# Fitting a nanobody to a helical site on a DUF1801 protein

A surface that mixes hydrophobic and charged side chains poses a chemical problem: covering the greasy groups releases water favorably, but burying a charge is costly unless it finds a polar partner. This helical site on a DUF1801 domain-containing protein from Micrococcales is such a surface, and the binder is a nanobody. Every structure and outcome here is computed rather than measured.

Target sequence: MSGTTGPGDHAADDAGSAASWRDRRREAAAAHAEALAARQRAEAARARALIEEFLDGVRAGGPAPVPLHVRSYDGRARYRTPLQGWYLRRDETVGIDTDGAFYVLTAPGSLAARFRGVQPTPQDPPLVIGAGGKDGESIDLADALRRVLTGEV

Starting nanobody: EVQLVESGGGLVQPGGSLTLSCAASGFTFSRNPMAWYRQAPGKKRELVAGIGILGGTKYMDSVKGRFTISRDNAKNSVYLQMNSLRAEDTAVYYCATDSRENSGLSGLGELDLWGQGTLVTVSS

The two are predicted to dock like this:
Amino acid sequence: MSGTTGPGDHAADDAGSAASWRDRRREAAAAHAEALAARQRAEAARARALIEEFLDGVRAGGPAPVPLHVRSYDGRARYRTPLQGWYLRRDETVGIDTDGAFYVLTAPGSLAARFRGVQPTPQDPPLVIGAGGKDGESIDLADALRRVLTGEV
Amino acid sequence: EVQLVESGGGLVQPGGSLTLSCAASGFTFSRNPMAWYRQAPGKKRELVAGIGILGGTKYMDSVKGRFTISRDNAKNSVYLQMNSLRAEDTAVYYCATDSRENSGLSGLGELDLWGQGTLVTVSS
Repeated sequence: MSGTTGPGDHAADDAGSAASWRDRRREAAAAHAEALAARQRAEAARARALIEEFLDGVRAGGPAPVPLHVRSYDGRARYRTPLQGWYLRRDETVGIDTDGAFYVLTAPGSLAARFRGVQPTPQDPPLVIGAGGKDGESIDLADALRRVLTGEV
Repeated sequence: EVQLVESGGGLVQPGGSLTLSCAASGFTFSRNPMAWYRQAPGKKRELVAGIGILGGTKYMDSVKGRFTISRDNAKNSVYLQMNSLRAEDTAVYYCATDSRENSGLSGLGELDLWGQGTLVTVSS
């Protein structure tokens, strides 16, 4: 009667288990990053839908677009841009152009900006516009758009 | 508690008119889009009309010019005025919204709050 219990499978199980454990951790981290990115895309898509609703409103009879300028961070300078659109805050630090692209309208002060102007890059629109380091309260994108559309400033 | 309560359904002759109402409670009505969906027997639920928080509207093609969606934020209510009704408009009509505040009317939002429905029958 042979009842030898072999001791030896732990080392092979440990090596396979460690590699499998690292693979599962990598997969979990990638899945988490992908879920975060998907949520960010969904939020930007919701913001773009509000902007599309706004554009339909201004085209039907809302306020005309104005030239958009970029302010230096200290507020002492304004730089021209090729953009037309609407400011979304009274301090003129954010706006949307006539195609609905969202912009942060502040930049470091520079001599080149003074002479050549600034060509801002559009950003994903947020659902909530923050104060950007000031004391001011955040404002919902929808509230900012409604104020522009109805003329309530 | 969030509630959407539809009313105004009934029996009407072809060519007739009805106004559907949806009373909303338990959320900030002015910050949510509103929609009317309908479902006829054996068919999928389909969007009839939607109205955004900025007042923008959308209509399915077959109801354009006949139906009008509106909202009254002071009364927390959304309405569907249905004119020139046809037999194919017979369905249960549902009021719906996206519970997330400040969402748009795009097909990218999920509508997750629904009323119980009101039956509209168009028959001679």

Numbering runs sequentially along each chain, not by an antibody scheme. The binder starts with all three recognition loops engaged. In CDR1, Arg31 forms salt bridges with target Asp140 and Asp143. In CDR2, Ile53 rests on target Leu50, Leu54 lies against target Glu53, Phe54, Leu145 and Arg146, and residues 54 to 56 make backbone hydrogen bonds to target Glu53. CDR3 reaches target Arg46, Asp140 and Ala142. Each trial edits the working design, the best binder so far, and is compared with it.

## Trial 1: Ile53Phe + Ser103Gln

Ile53Phe + Ser103Gln ranks far lower and is dropped. Beforehand, binder Ile53 meets target Leu50, while Ser103 in CDR3 grazes target Arg46 and Leu50. Afterwards the nanobody cannot be placed reliably. Both edits add bulk, so crowding is plausible, but this trial cannot separate them.

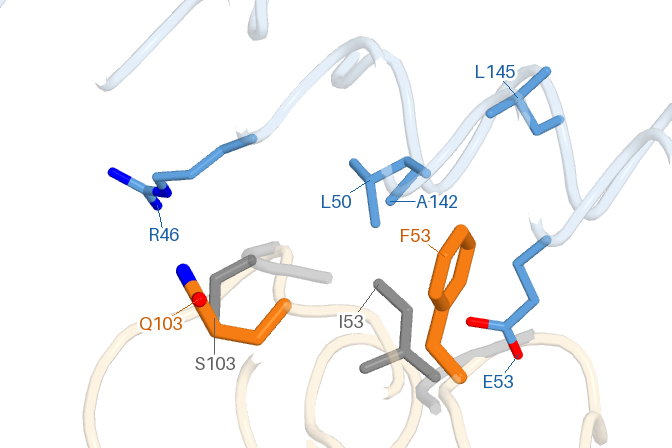
Ile53Phe + Ser103Gln, with old side chains gray, new ones orange, and target Arg46, Leu50, Glu53, Ala142 and Leu145 blue. Here and below, any dashes link polar atoms that lie close in one sampled model; some don't hold up in repeat predictions, and the text doesn't count them.

## Trial 2: Arg31Glu + Asn102Asp

With Arg31Glu + Asn102Asp, the modelled interaction gets weaker. Binder Arg31's salt bridges disappear, as do binder Asn102's hydrogen bond to target Asp140 and contact with target Ala142. Neither new carboxylate finds a lasting partner, and the nanobody shifts, bringing its Leu54 against target Leu50 and Ala142. Repulsion from the target's aspartates may be responsible. The pair is discarded.

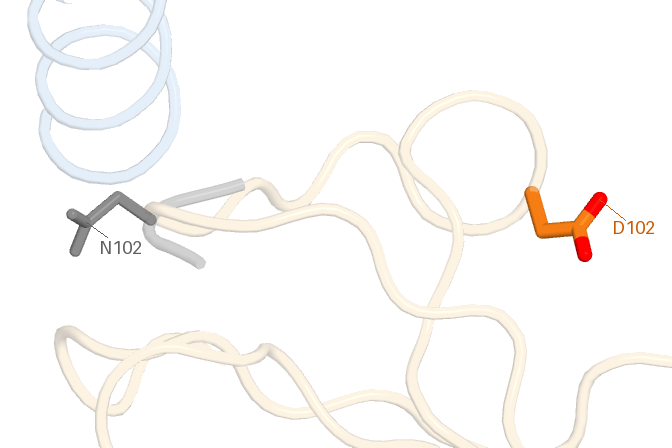
Asn102Asp, with the old binder superimposed on the new pose.

## Trial 3: Asp98Gly

Asp98Gly leaves the ranking about level and is not kept. Neither residue at this CDR3 position holds a contact with the target. Binder Leu54 gains packing against target Leu50, without evident benefit.

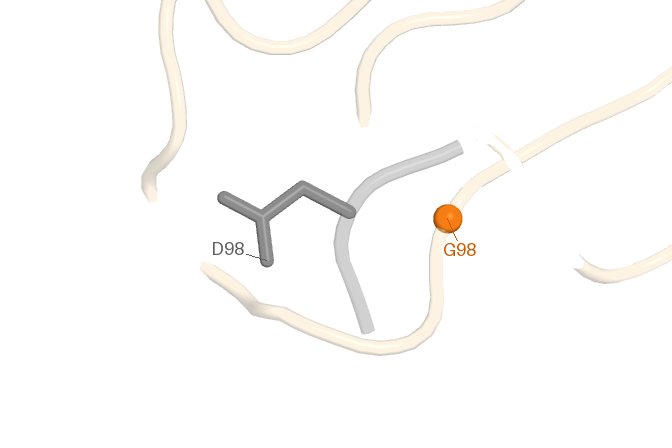
A close-up of Asp98Gly.

## Trial 4: Arg100Gly

Arg100Gly makes little predicted difference. Binder Arg100 sits near target Arg46, positive beside positive. Glycine replaces that pairing with a backbone hydrogen bond, and binder Ile53 gains another to target Arg146. These attractive-looking changes bring no net gain, and the edit is left behind.

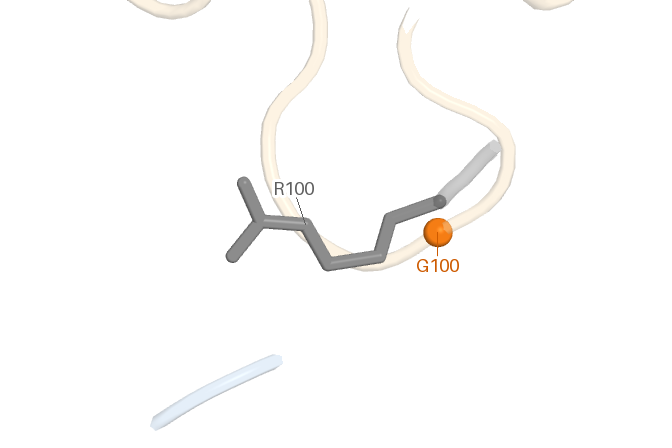
Arg100Gly, with the old binder overlaid on the new pose.

## Trial 5: Arg31Lys

Arg31Lys ranks about the same, so arginine stays. Lysine keeps the positive charge but only brushes target Asp140, whereas arginine bridges to both target Asp140 and Asp143. This suggests that those salt bridges contribute little overall, as is common where water competes for charged groups.

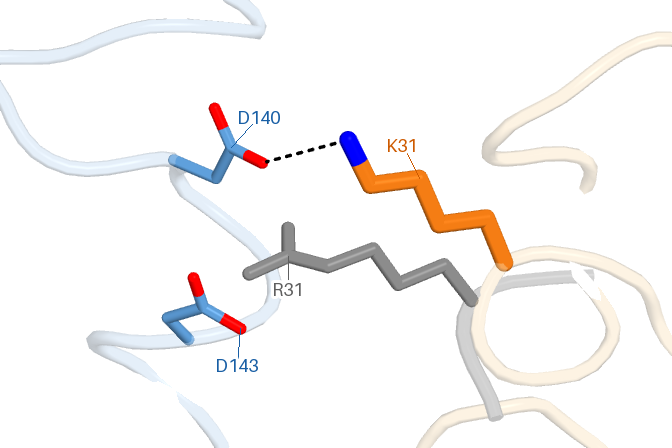
Arg31Lys beside target Asp140 and Asp143.

## Trial 6: Asn32Arg

Asn32Arg is predicted to stabilize the complex and enters the working design. Neither asparagine nor arginine at this CDR1 position touches the target consistently, so direct contacts do not explain the gain.

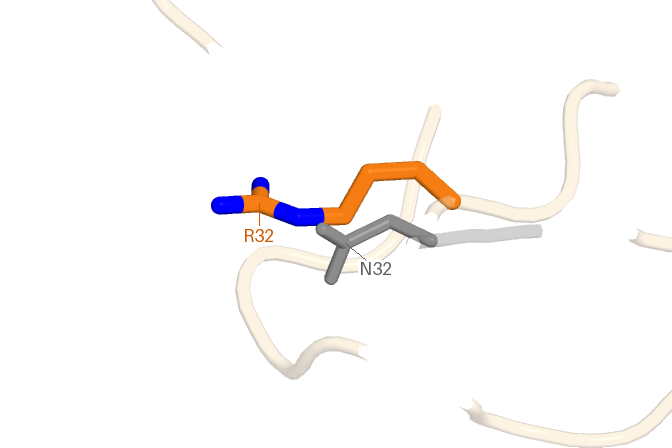
A close-up of Asn32Arg.

## Trial 7: Ser103Leu

Ser103Leu leaves the modelled interaction essentially unchanged. Where serine skims target Arg46 and Leu50, leucine settles against that arginine, and binder Leu105 gains contact with target Glu53. The extra packing earns nothing here, and the edit is set aside.

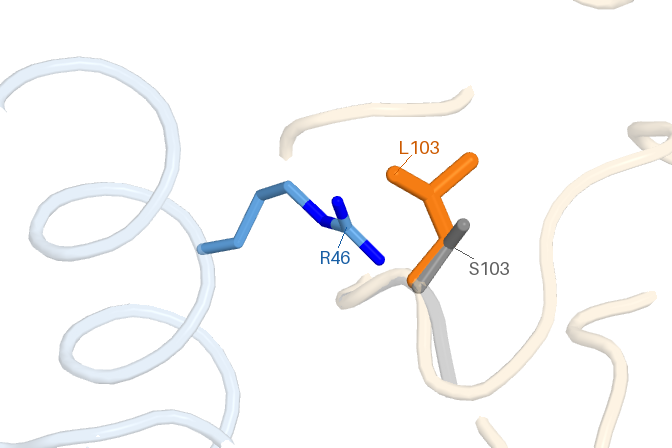
Ser103Leu beside target Arg46.

## Trial 8: Arg31Gln + Ser103Arg

Arg31Gln + Ser103Arg is predicted to destabilize the complex greatly and is rejected. Glutamine removes the charge facing target Asp140 and Asp143, while arginine adds a large cation where serine lies near target Arg46. Either could hurt, but no dependable pose emerges to show new contacts.

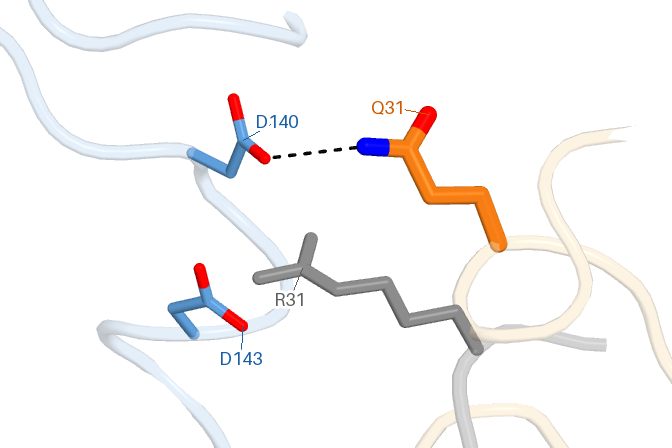
Arg31Gln with target Asp140 and Asp143.

## Trial 9: Ile53Phe

Ile53Phe alone ranks far lower, so isoleucine stays. In the working design, binder Ile53 touches target Leu50 and Ala142 and makes a backbone hydrogen bond to target Glu53. With phenylalanine, the nanobody's placement again becomes uncertain, perhaps because the rigid ring does not fit. This edit could account for trial 1 without any contribution from Ser103Gln.

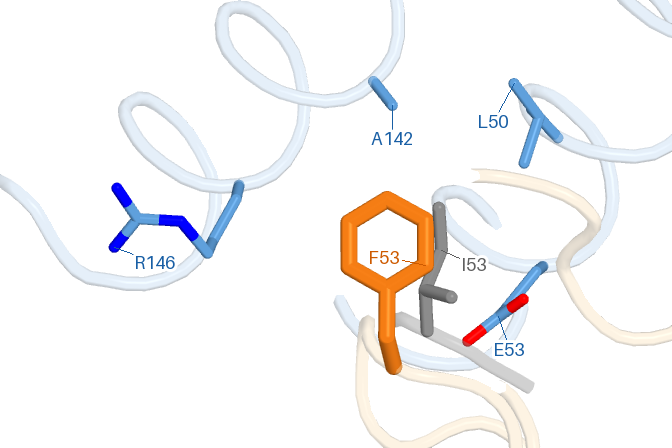
Ile53Phe among target Leu50, Glu53, Ala142 and Arg146.

## Trial 10: Gly56Val

Gly56Val makes the modelled interaction stronger and is carried forward. Valine preserves glycine's backbone hydrogen bond to target Glu53 and adds packing against target Glu53 and Gly57. A glycine in a target helix leaves room that a compact side chain can plausibly fill.

Other contacts change too. Binder Leu54 reaches target Leu50, and binder Ile53 gains a backbone hydrogen bond to target Arg146 as binder Ser30 loses one. Binder Arg31 gives up both salt bridges and now lies near target Arg46, further evidence that those bridges are dispensable.

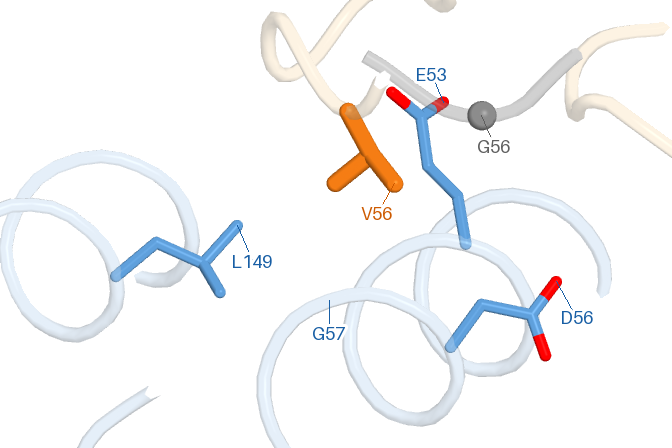
Gly56Val with target Glu53, Asp56, Gly57 and Leu149.

## Trial 11: Ser103Leu

Ser103Leu, repeated on the new working design, ranks higher and is kept. Serine and leucine both make only glancing contact with target Ala49, but binder Asn102 gains packing against target Ala45, so the benefit may be indirect. Compared with trial 7, the only sequence difference is binder Val56: an edit's value can depend on another loop.

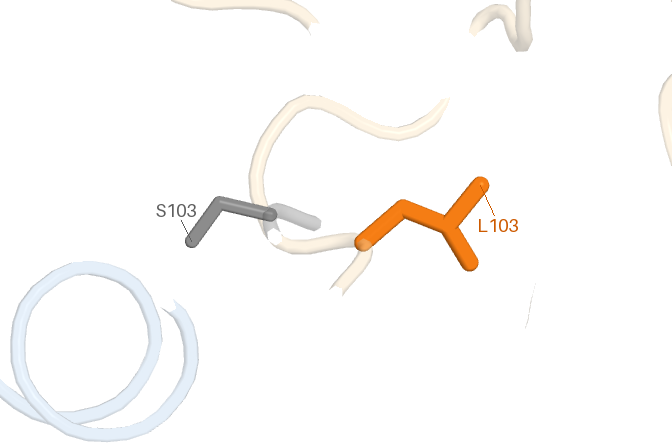
Ser103Leu, with the old binder superimposed on the new pose.

## Trial 12: Arg100Ser

Arg100Ser has no clear effect on the ranking and is not adopted. Binder Arg100 now has no regular partner on the target, and serine finds none. A salt bridge appears between binder Lys58 and target Asp56, without a predicted payoff.

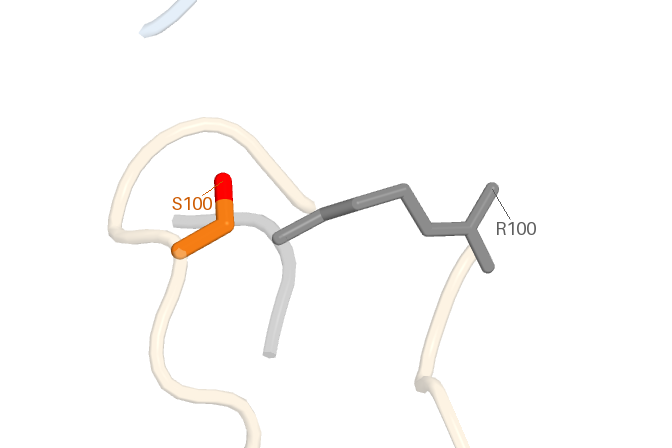
A close-up of Arg100Ser.

## Trial 13: Leu105Lys

Leu105Lys is predicted to destabilize the complex, so leucine remains. This CDR3 leucine lies against target Glu53. Lysine might seem a natural partner for glutamate, yet it makes no persistent contact, and binder Asn102 loses its packing on target Ala45. Leucine's nonpolar surface probably helps seat the loop, whereas lysine may prefer water.

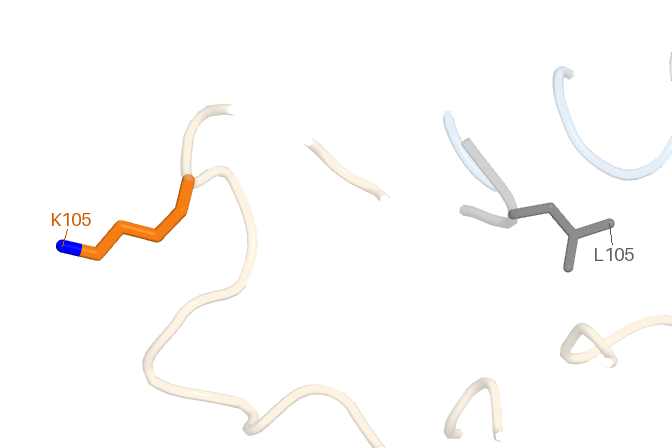
Leu105Lys, with the old binder overlaid on the new pose.

## Trial 14: Asn102Gly + Gly107Asp

With Asn102Gly + Gly107Asp, the modelled interaction gets stronger, and both edits join the working design. Binder Asn102 presses on target Ala45 and Arg46, while glycine only grazes these and target Ala49. Binder position 107 has no stable target contact before or after. The contacts do not explain the improvement, and neither edit can be credited alone.

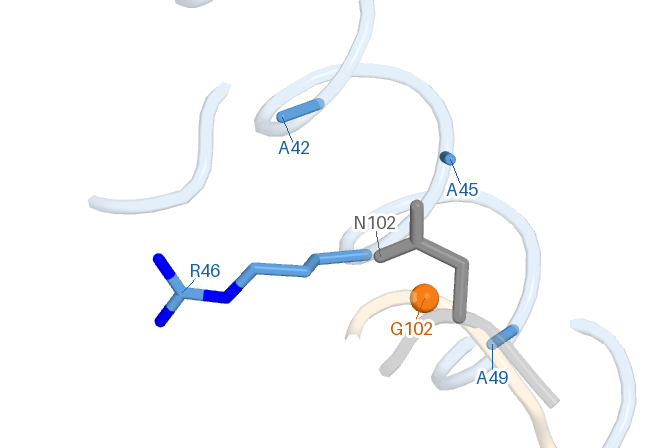
Asn102Gly with target Ala42, Ala45, Arg46 and Ala49.

## Trial 15: Val56His

Val56His ranks far lower and is discarded. Histidine retains the backbone hydrogen bond to target Glu53 and packing on target Glu53 and Gly57, but loses valine's contact with target Asp56. That seems a small loss for so large a drop; the bigger, more polar ring may also suit this surface poorly.

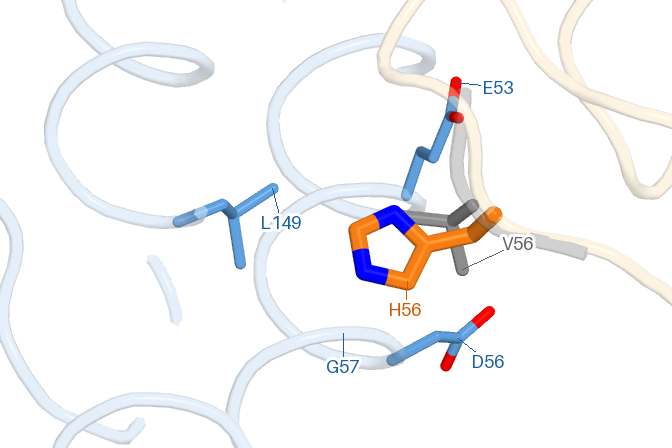
Val56His with target Glu53, Asp56, Gly57 and Leu149.

## The final design and what the target wants

The best design carries Asn32Arg + Gly56Val + Asn102Gly + Ser103Leu + Gly107Asp. It ranks far higher than the start, and its interface is predicted with confidence.

Final nanobody: EVQLVESGGGLVQPGGSLTLSCAASGFTFSRRPMAWYRQAPGKKRELVAGIGILGVTKYMDSVKGRFTISRDNAKNSVYLQMNSLRAEDTAVYYCATDSREGLGLSDLGELDLWGQGTLVTVSS

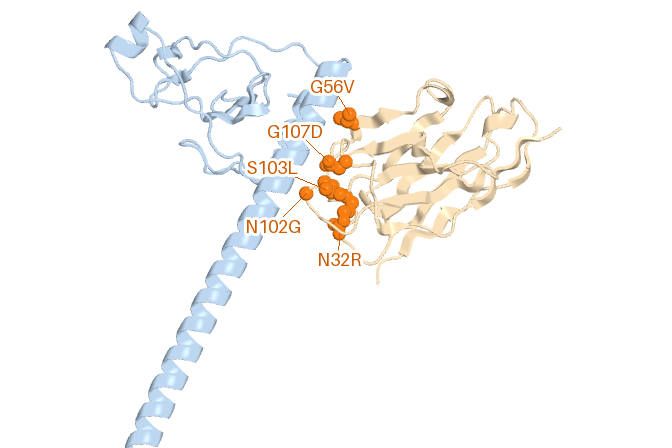
The final complex, with the target pale blue, the binder pale orange and side chains that differ from the start as orange spheres.

The predictions favor an interface carried by CDR2, with binder residues 53 to 56 all making backbone hydrogen bonds to target Glu53. Aliphatic side chains supply the packing: binder Ile53 on target Leu50, and compact binder Val56 on target Glu53, Asp56 and Gly57. Binder Leu54, never varied, has the broadest reach, touching target Leu50, Glu53, Phe54, Ala142, Leu145, Arg146 and Leu149.

Elsewhere on the binder, the predictions favor Arg32, Leu105, Leu103 once Val56 is present, and Gly102 together with Asp107, although direct contacts explain little of this. Binder Arg31 ends up against target Arg46 despite their like charges, and close fit appears to matter more than salt bridges. The changes to avoid are phenylalanine at binder position 53, histidine at 56, lysine at 105, and the pairs Arg31Glu + Asn102Asp and Arg31Gln + Ser103Arg.